Mutations in a minibinder against an Acidobacteriota protein

The target was a bacterial transcriptional activator domain-containing protein from an Acidobacteriota bacterium, or possibly one domain of it.

Target sequence: MNLHFRLGRALLLESHAAEVLAEARKEFEAELKLNPQDAVAEYEIGQILLTENKPADAGPHLERAVARSPDFPEALISLAKMRADSRKYADAIRMLEHAVELQPLNESAHYNLMLAYRNAGRGDDALREKAAIDKLQRPPQGEFTEFLKKLGEKAPSQ

Starting binder sequence: DPPDPEADDRDRKLEAGDDAIPFAADLSERVPGDPDLTPDERRRIQRRIRAAIRAAIKFYRKLLSQ

In silico complex, binder last:
Amino acid sequence: MNLHFRLGRALLLESHAAEVLAEARKEFEAELKLNPQDAVAEYEIGQILLTENKPADAGPHLERAVARSPDFPEALISLAKMRADSRKYADAIRMLEHAVELQPLNESAHYNLMLAYRNAGRGDDALREKAAIDKLQRPPQGEFTEFLKKLGEKAPSQ
Amino acid sequence: DPPDPEADDRDRKLEAGDDAIPFAADLSERVPGDPDLTPDERRRIQRRIRAAIRAAIKFYRKLLSQ
């Protein structure tokens, strides 16, 4: 189920070379033909277009992703960044505050919210977000590190 | 020593395929920044993650060709 989506995601994890990005975009487009309301597929196409430095083409995809899934933090962050680039800071702040509510530990959401507050002249709010970012930048926990070491010692499956 | 259920579950997810790609994405983000890994350990882990991604691509392409 959703094999086109799964292939597209795997391709993006493998490489961002131009031909791989083009193949991944085709897979997400194929997913949308099967599931026209797939907000995550729209988001992924938008992200590919941003990686290709095509923000005008990415915008409509990110807007559809948020419209179809309003509680989608990654899409909110990406769309908010575009709104901030267009100096629409009030819109960007609203979306980023929502993304922070959904994922309070998301460093990218806090960072972009800090920038939007600062650019909007809301310096005290920006300082609050900086303090939150500083708390989030603590090292990973040792249990997960031990798992990673164990994983790296196994031979890869063929 | 009893098995570590959370460690076993994470390893199973990487190999099983159903959640493999989201799990590989999470690992790919976290491994480069882990200060407790030696350079050799980091390289071995990244190699295994890449192998899992390539296996998933091959598998999905095979299923889609049917």

Every structure described here, and every gain, loss or lack of change, was computed rather than measured.

The first candidate combined the binder mutations Arg10→Lys, Leu27→Phe and Ile57→Val. In the first helix, Arg10 made no lasting target contact and Leu27 lay against target Leu151; in the second, Ile57 sat among target Leu7, Ala10, Leu11 and Glu14. The predicted effect was strongly negative. The binder could no longer be placed reliably on the target. Valine may have underfilled its site, or phenylalanine crowded its own, but the effects could not be separated. The starting design remained the reference, the best so far.

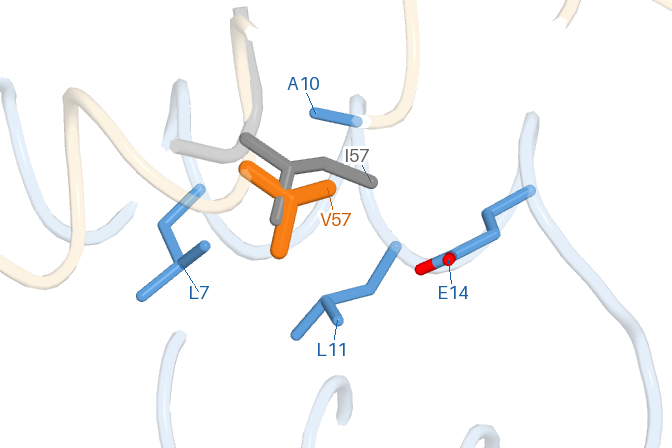
Ile57→Val beside target Leu7, Ala10, Leu11 and Glu14, with the old side chain gray, the new one orange and target residues blue. Only one of the repeated predictions is pictured each time, with dashes for its possible hydrogen bonds; only those that persist from model to model count as bonds in the text.

Leu63→Tyr altered a residue near the end of the binder's second helix that rested on target Leu3. It was computed to be highly unfavorable. No dependable binding arrangement emerged, so it could only be inferred that this aliphatic contact poorly accommodated a larger ring with a polar tip.

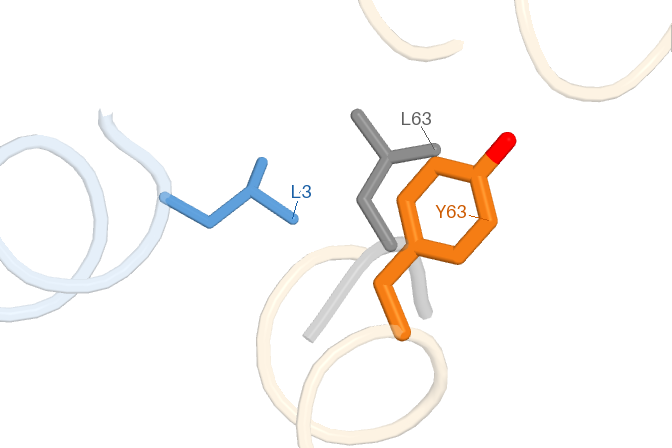
Leu63→Tyr beside target Leu3.

Pro22→Ala replaced a first-helix residue with no persistent target contact. The mutation was predicted to be helpful, and this candidate became the reference. Ala22 also stayed off the target, but contacts shifted elsewhere: binder Leu14 met target Arg6 and binder Ile53 met target Ala10, while binder Ala25 left target Leu13 and binder Val31 and Leu37 left target Leu148. Proline cannot donate a backbone hydrogen bond, so alanine probably allowed a more regular helix.

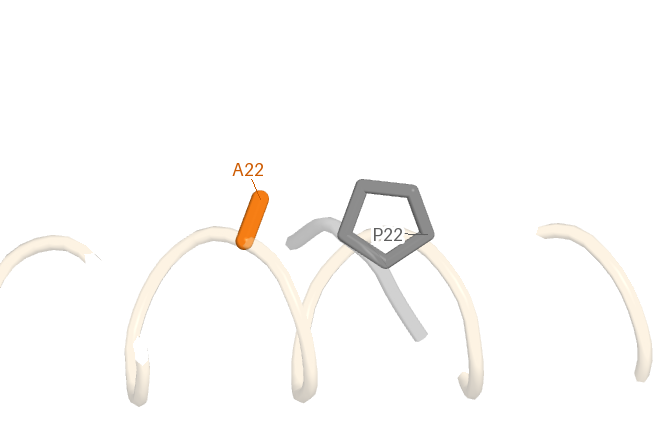
Pro22→Ala, with no target residue near enough to be drawn.

The next candidate carried Ala24→Asn, Ile53→Thr and Phe59→Ala. Binder Ala24 had touched target Leu13, binder Ile53 had touched target Ala10, and Phe59 had no regular target partner. Together the mutations were predicted to be very harmful. Asn24 only grazed target Leu13, while Thr53 settled against target Leu13 and Glu14. Asparagine's weak helix preference or the loss of the phenylalanine ring might have undermined the binder's fold, although no single mutation could be blamed.

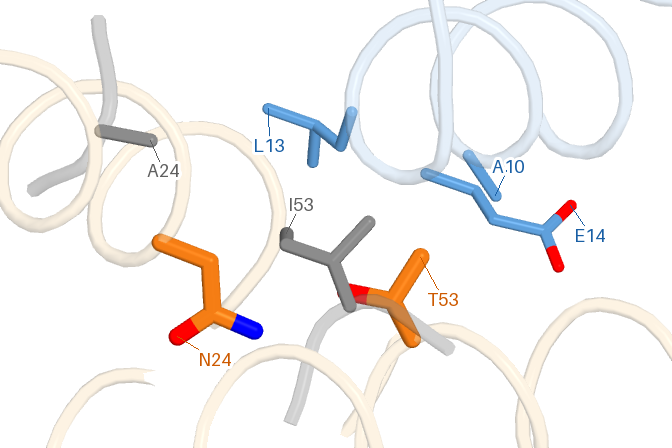
Ile53→Thr and Ala24→Asn with target Ala10, Leu13 and Glu14.

In the loop between the binder's helices, Asp36→Gly removed a side chain that leaned on target Gln141. The predicted effect was neutral, and the reference was retained. Gly36 formed a backbone hydrogen bond to target Lys149, which binder Glu41 now also touched. These contacts may have offset the loss.

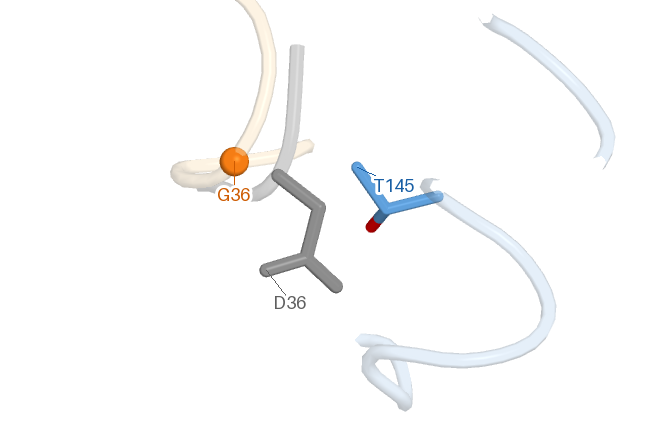
Asp36→Gly near target Thr145, with the old binder superimposed on the new pose.

Leu14→Val shortened a first-helix side chain lying against target Met1 and Arg6. This was computed to be unfavorable. Valine kept both partners, so its own contacts did not explain the result. Its branching next to the backbone suits helices less well, which may have mattered, as may the separation of binder Ile53 from target Ala10.

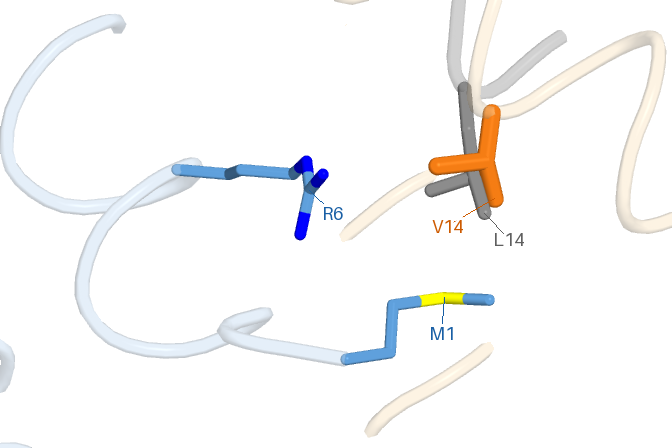
Leu14→Val with target Met1 and Arg6, the old binder overlaid on the new pose.

Ile57→Trp changed the binder residue nestled among target Leu7, Ala10, Leu11 and Glu14. A large negative effect was predicted. Tryptophan retained these neighbors and added a hydrogen bond to Glu14, while binder Leu14 lost target Arg6. The site probably fitted isoleucine's shape closely, and an added hydrogen bond did not appear to repay the cost of housing an indole ring.

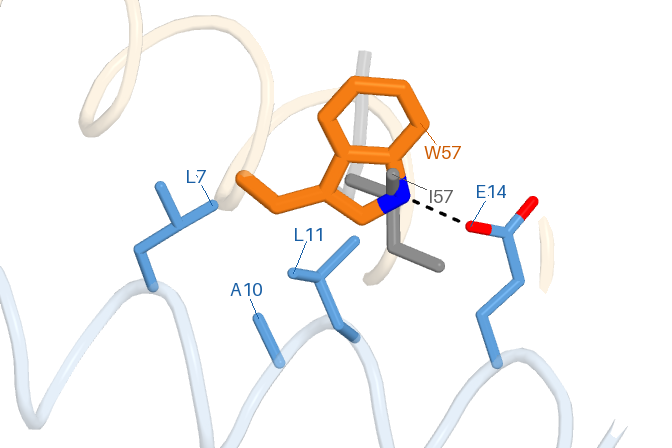
Ile57→Trp among target Leu7, Ala10, Leu11 and Glu14.

Ile21→Tyr, Arg50→Lys and Ile53→Thr came together. Binder Ile21 had covered target Arg9, Ala10 and Leu13, binder Ile53 had met target Ala10, and Arg50 had no stable target contact. The combination was computed to be favorable and joined Ala22 in a new reference. Tyr21 kept the same partners, Lys50 remained uninvolved, and Thr53 moved to target Leu13 and Glu14. Binder Phe23, Val31 and Asp34 gained packing against target Leu151, Leu148 and Thr145, respectively. Tyrosine's broad ring plausibly suited a patch of arginine and aliphatic groups, and threonine the edge of a glutamate. Neither was isolated, however, and Thr53 had also appeared in a much poorer candidate.

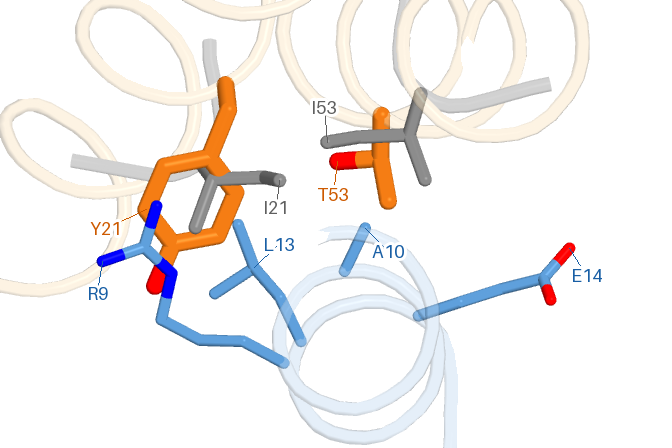
Ile21→Tyr and Ile53→Thr with target Arg9, Ala10, Leu13 and Glu14, the old binder overlaid on the new pose.

Arg10→Lys was then tried alone, at a first-helix position lacking any sustained target contact. It was predicted to be harmless, and the reference stood. Lysine preserved the charge and likewise found no partner, suggesting that the first candidate had suffered from its other mutations.

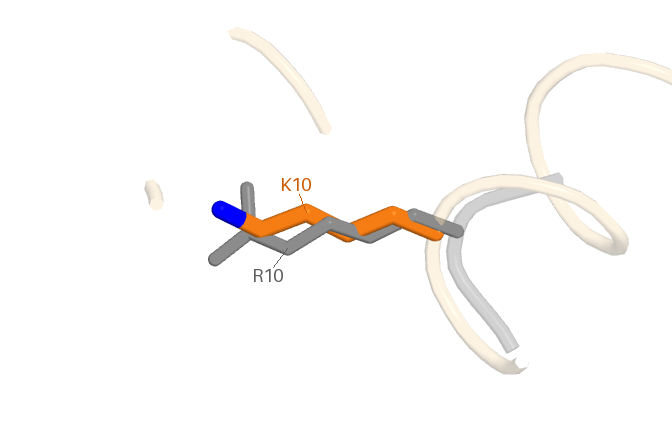
Arg10→Lys, with no target residue within drawing range.

Arg30→Gly removed a first-helix side chain that rested on target Phe144. The computed result was essentially unchanged, and the mutation was not kept. Gly30 merely brushed target Phe144 and Leu148, but binder Leu27 reached target Leu151 and binder Asp36 engaged target Thr145 and Lys149. The arginine contact seemed dispensable.

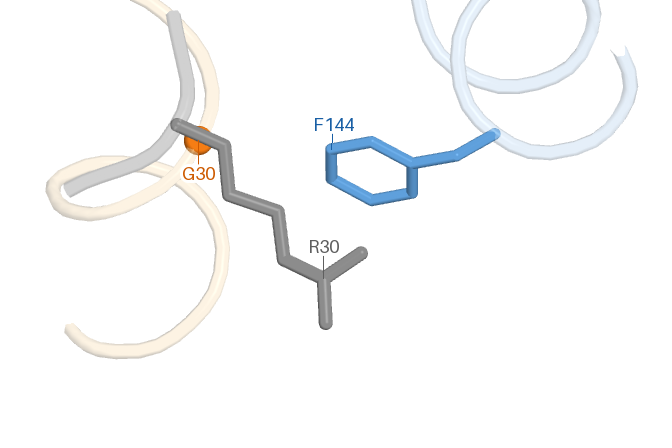
Arg30→Gly beside target Phe144.

Another candidate joined Arg10→Lys and Arg30→Gly with Asp34→Asn. Binder Arg10 had no target partner, Arg30 met target Phe144, and the loop residue Asp34 both touched and hydrogen-bonded to target Thr145. The set was predicted to be harmless but did not displace the reference. Asn34 kept the hydrogen bond, Gly30 made only glancing contact, and binder Val31 lost target Leu148. A neutral amide could apparently serve the threonine in place of a carboxylate.

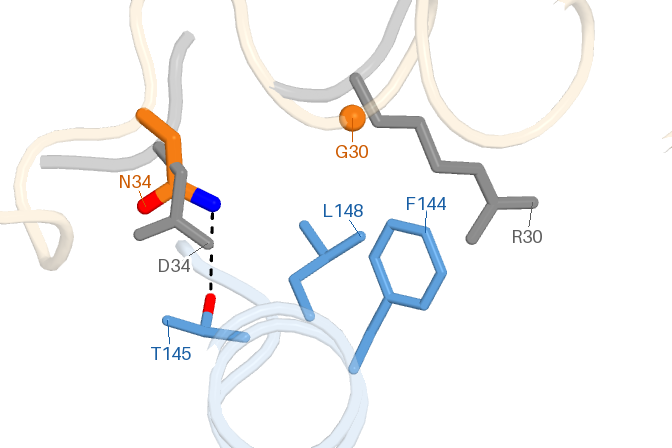
Asp34→Asn and Arg30→Gly with target Phe144, Thr145 and Leu148.

Ala56→Gly took a methyl group from a second-helix residue with no consistent target contact. The mutation was predicted to be very harmful. Gly56 made no contact either, and binder Arg48 lost its hydrogen bond to the backbone of target Leu151, although some packing appeared elsewhere. Glycine's flexibility probably weakened the helix immediately beside binder Ile57.

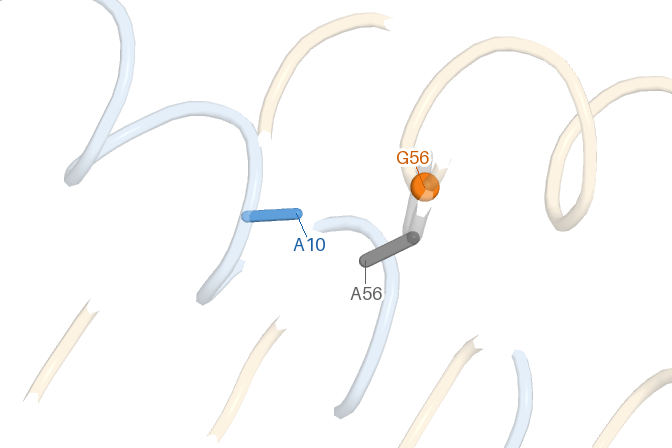
Ala56→Gly near target Ala10.

Asp34→Asn, on its own, changed the binder loop residue hydrogen-bonded to target Thr145. Its predicted effect was negligible, and the reference kept aspartate. This time Asn34 lacked the hydrogen bond and only skimmed target Gln141, which implied that the bond itself contributed little.

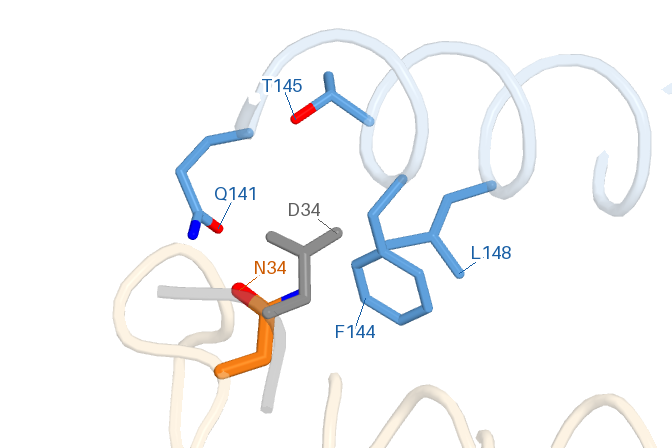
Asp34→Asn with target Gln141, Phe144, Thr145 and Leu148.

Leu14→Asn, Ala24→Leu and Glu41→Lys were introduced together. Binder Leu14 had contacted target Met1 and Arg6, Ala24 had scarcely reached target Leu13, and Glu41, in the second helix, had formed a salt bridge with target Lys149. This candidate was computed to be strongly unfavorable. The binder shifted on the target: Leu24 lay against target Leu13, but Asn14 had no partner, Lys41 lost the salt bridge, and binder Arg44 and Arg48 lost packing against target Gly152 and Leu151. Lost hydrophobic contact, charge repulsion and added bulk could each have contributed.

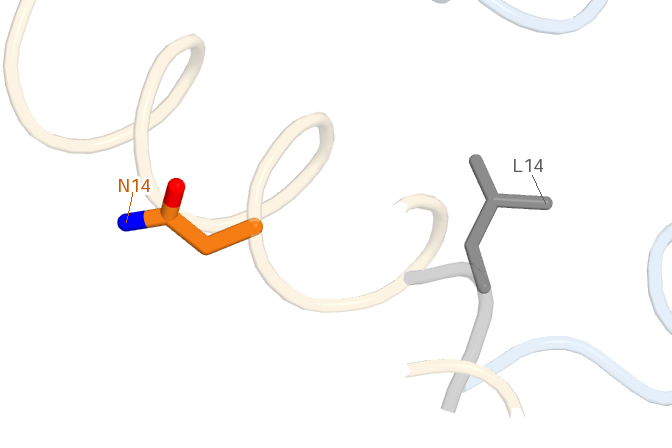
Leu14→Asn, with the old binder superimposed on the new pose and no target residue close enough to show.

Arg44→His, Arg48→Gln and Ile57→His all fell in the binder's second helix. The arginines had hydrogen-bonded to the backbone of target Gly152 and Leu151, respectively, and Ile57 had occupied its site around target Leu7 and Leu11. The predicted effect was sharply negative. His44 and Gln48 lost steady contact with the target. His57 hydrogen-bonded to target Glu14 and the backbone of Ala10 and Leu11 but left Leu7, and binder Arg54 lost its salt bridge to target Glu14. The arginines' replacements probably lacked reach, and histidine may have been too polar for its site; their shares were unresolved.

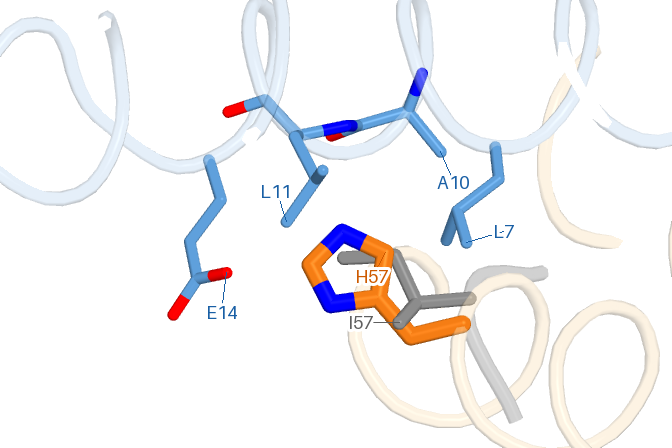
Ile57→His with target Leu7, Ala10, Leu11 and Glu14.

Ser28→Thr, Pro35→Glu and Arg54→Glu spanned both binder helices and the loop. Ser28 and Pro35 had lightly touched target Leu13 and Pro140, respectively, while Arg54 paired with target Glu14. The combination was computed to be roughly neutral and was not adopted. Thr28 pressed against target Leu13, Glu35 had no partner, and Glu54 brought a like charge near target Glu14. Either the salt bridge was worth little, as is common at exposed sites, or the other mutations compensated.

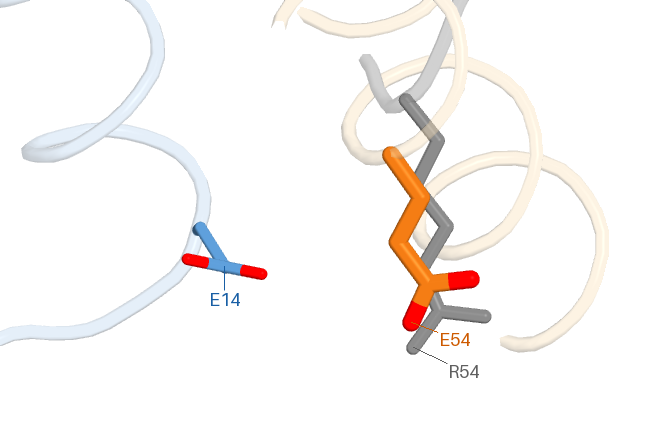
Arg54→Glu beside target Glu14.

A further candidate carried Ala25→Asn, Asp34→Thr and Arg61→Lys. Binder Ala25 had grazed target Leu13, Asp34 had bonded to target Thr145, and Arg61 had rested on target Leu7 while pairing with target Glu23. The mutations were predicted to be harmless, leaving the reference in place. Asn25 remained marginal, Thr34 lay against target Thr145 and Leu148 without the hydrogen bond, and Lys61 preserved both of arginine's interactions. A long, positive side chain seemed sufficient at position 61.

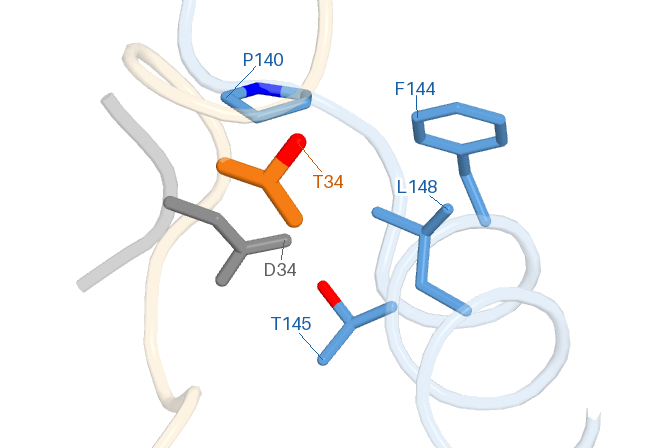
Asp34→Thr with target Pro140, Phe144, Thr145 and Leu148.

The best design overall carried Ile21→Tyr, Pro22→Ala, Arg50→Lys and Ile53→Thr. It was computed to be far more favorable than the start, with a confidently predicted interface.

Final binder sequence: DPPDPEADDRDRKLEAGDDAYAFAADLSERVPGDPDLTPDERRRIQRRIKAATRAAIKFYRKLLSQ

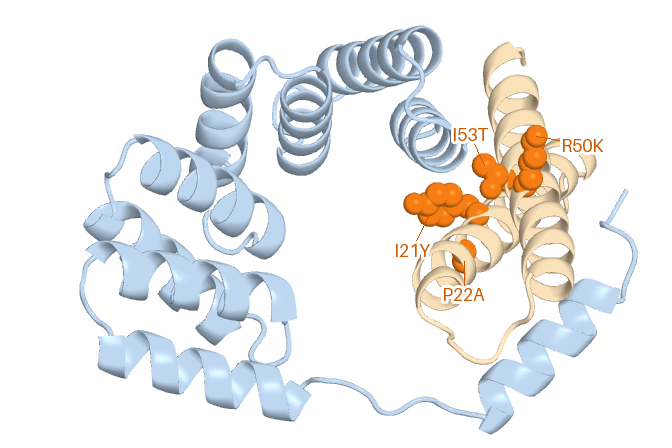
The final complex, with the target pale blue, the binder pale orange and side chains that differ from the start as orange spheres.

The predictions favored a binder that covered the target's N-terminal helix with closely fitted, largely nonpolar side chains. These included isoleucine at binder position 57, among target Leu7, Ala10 and Leu11, and leucines at 14 and 63, against target Met1 and Arg6 and against target Leu3, respectively. Binder Tyr21 and Thr53, around target Leu13, were favored as a group with Lys50. Binder Asp18, Tyr60 and Leu64 also lined this surface but were never varied, and either arginine or lysine at 61 paired with target Glu23.

On the target's C-terminal segment, the favored model placed binder Leu27, Val31, Leu37 and Ile45 around target Leu148, paired binder Glu41 with target Lys149, and extended binder Arg44 and Arg48 to the target backbone. Support for those charged residues came only from combined mutations. Binder positions 10, 30, 34 and 36 tolerated the substitutions tried.

The predictions also favored helix-forming alanine at binder positions 22 and 56, although neither held a target contact. They argued against proline at 22, glycine at 56, valine at 14, tryptophan at 57 and tyrosine at 63. Sound helices and well-matched shapes appeared to matter more to predicted binding than additional hydrogen bonds.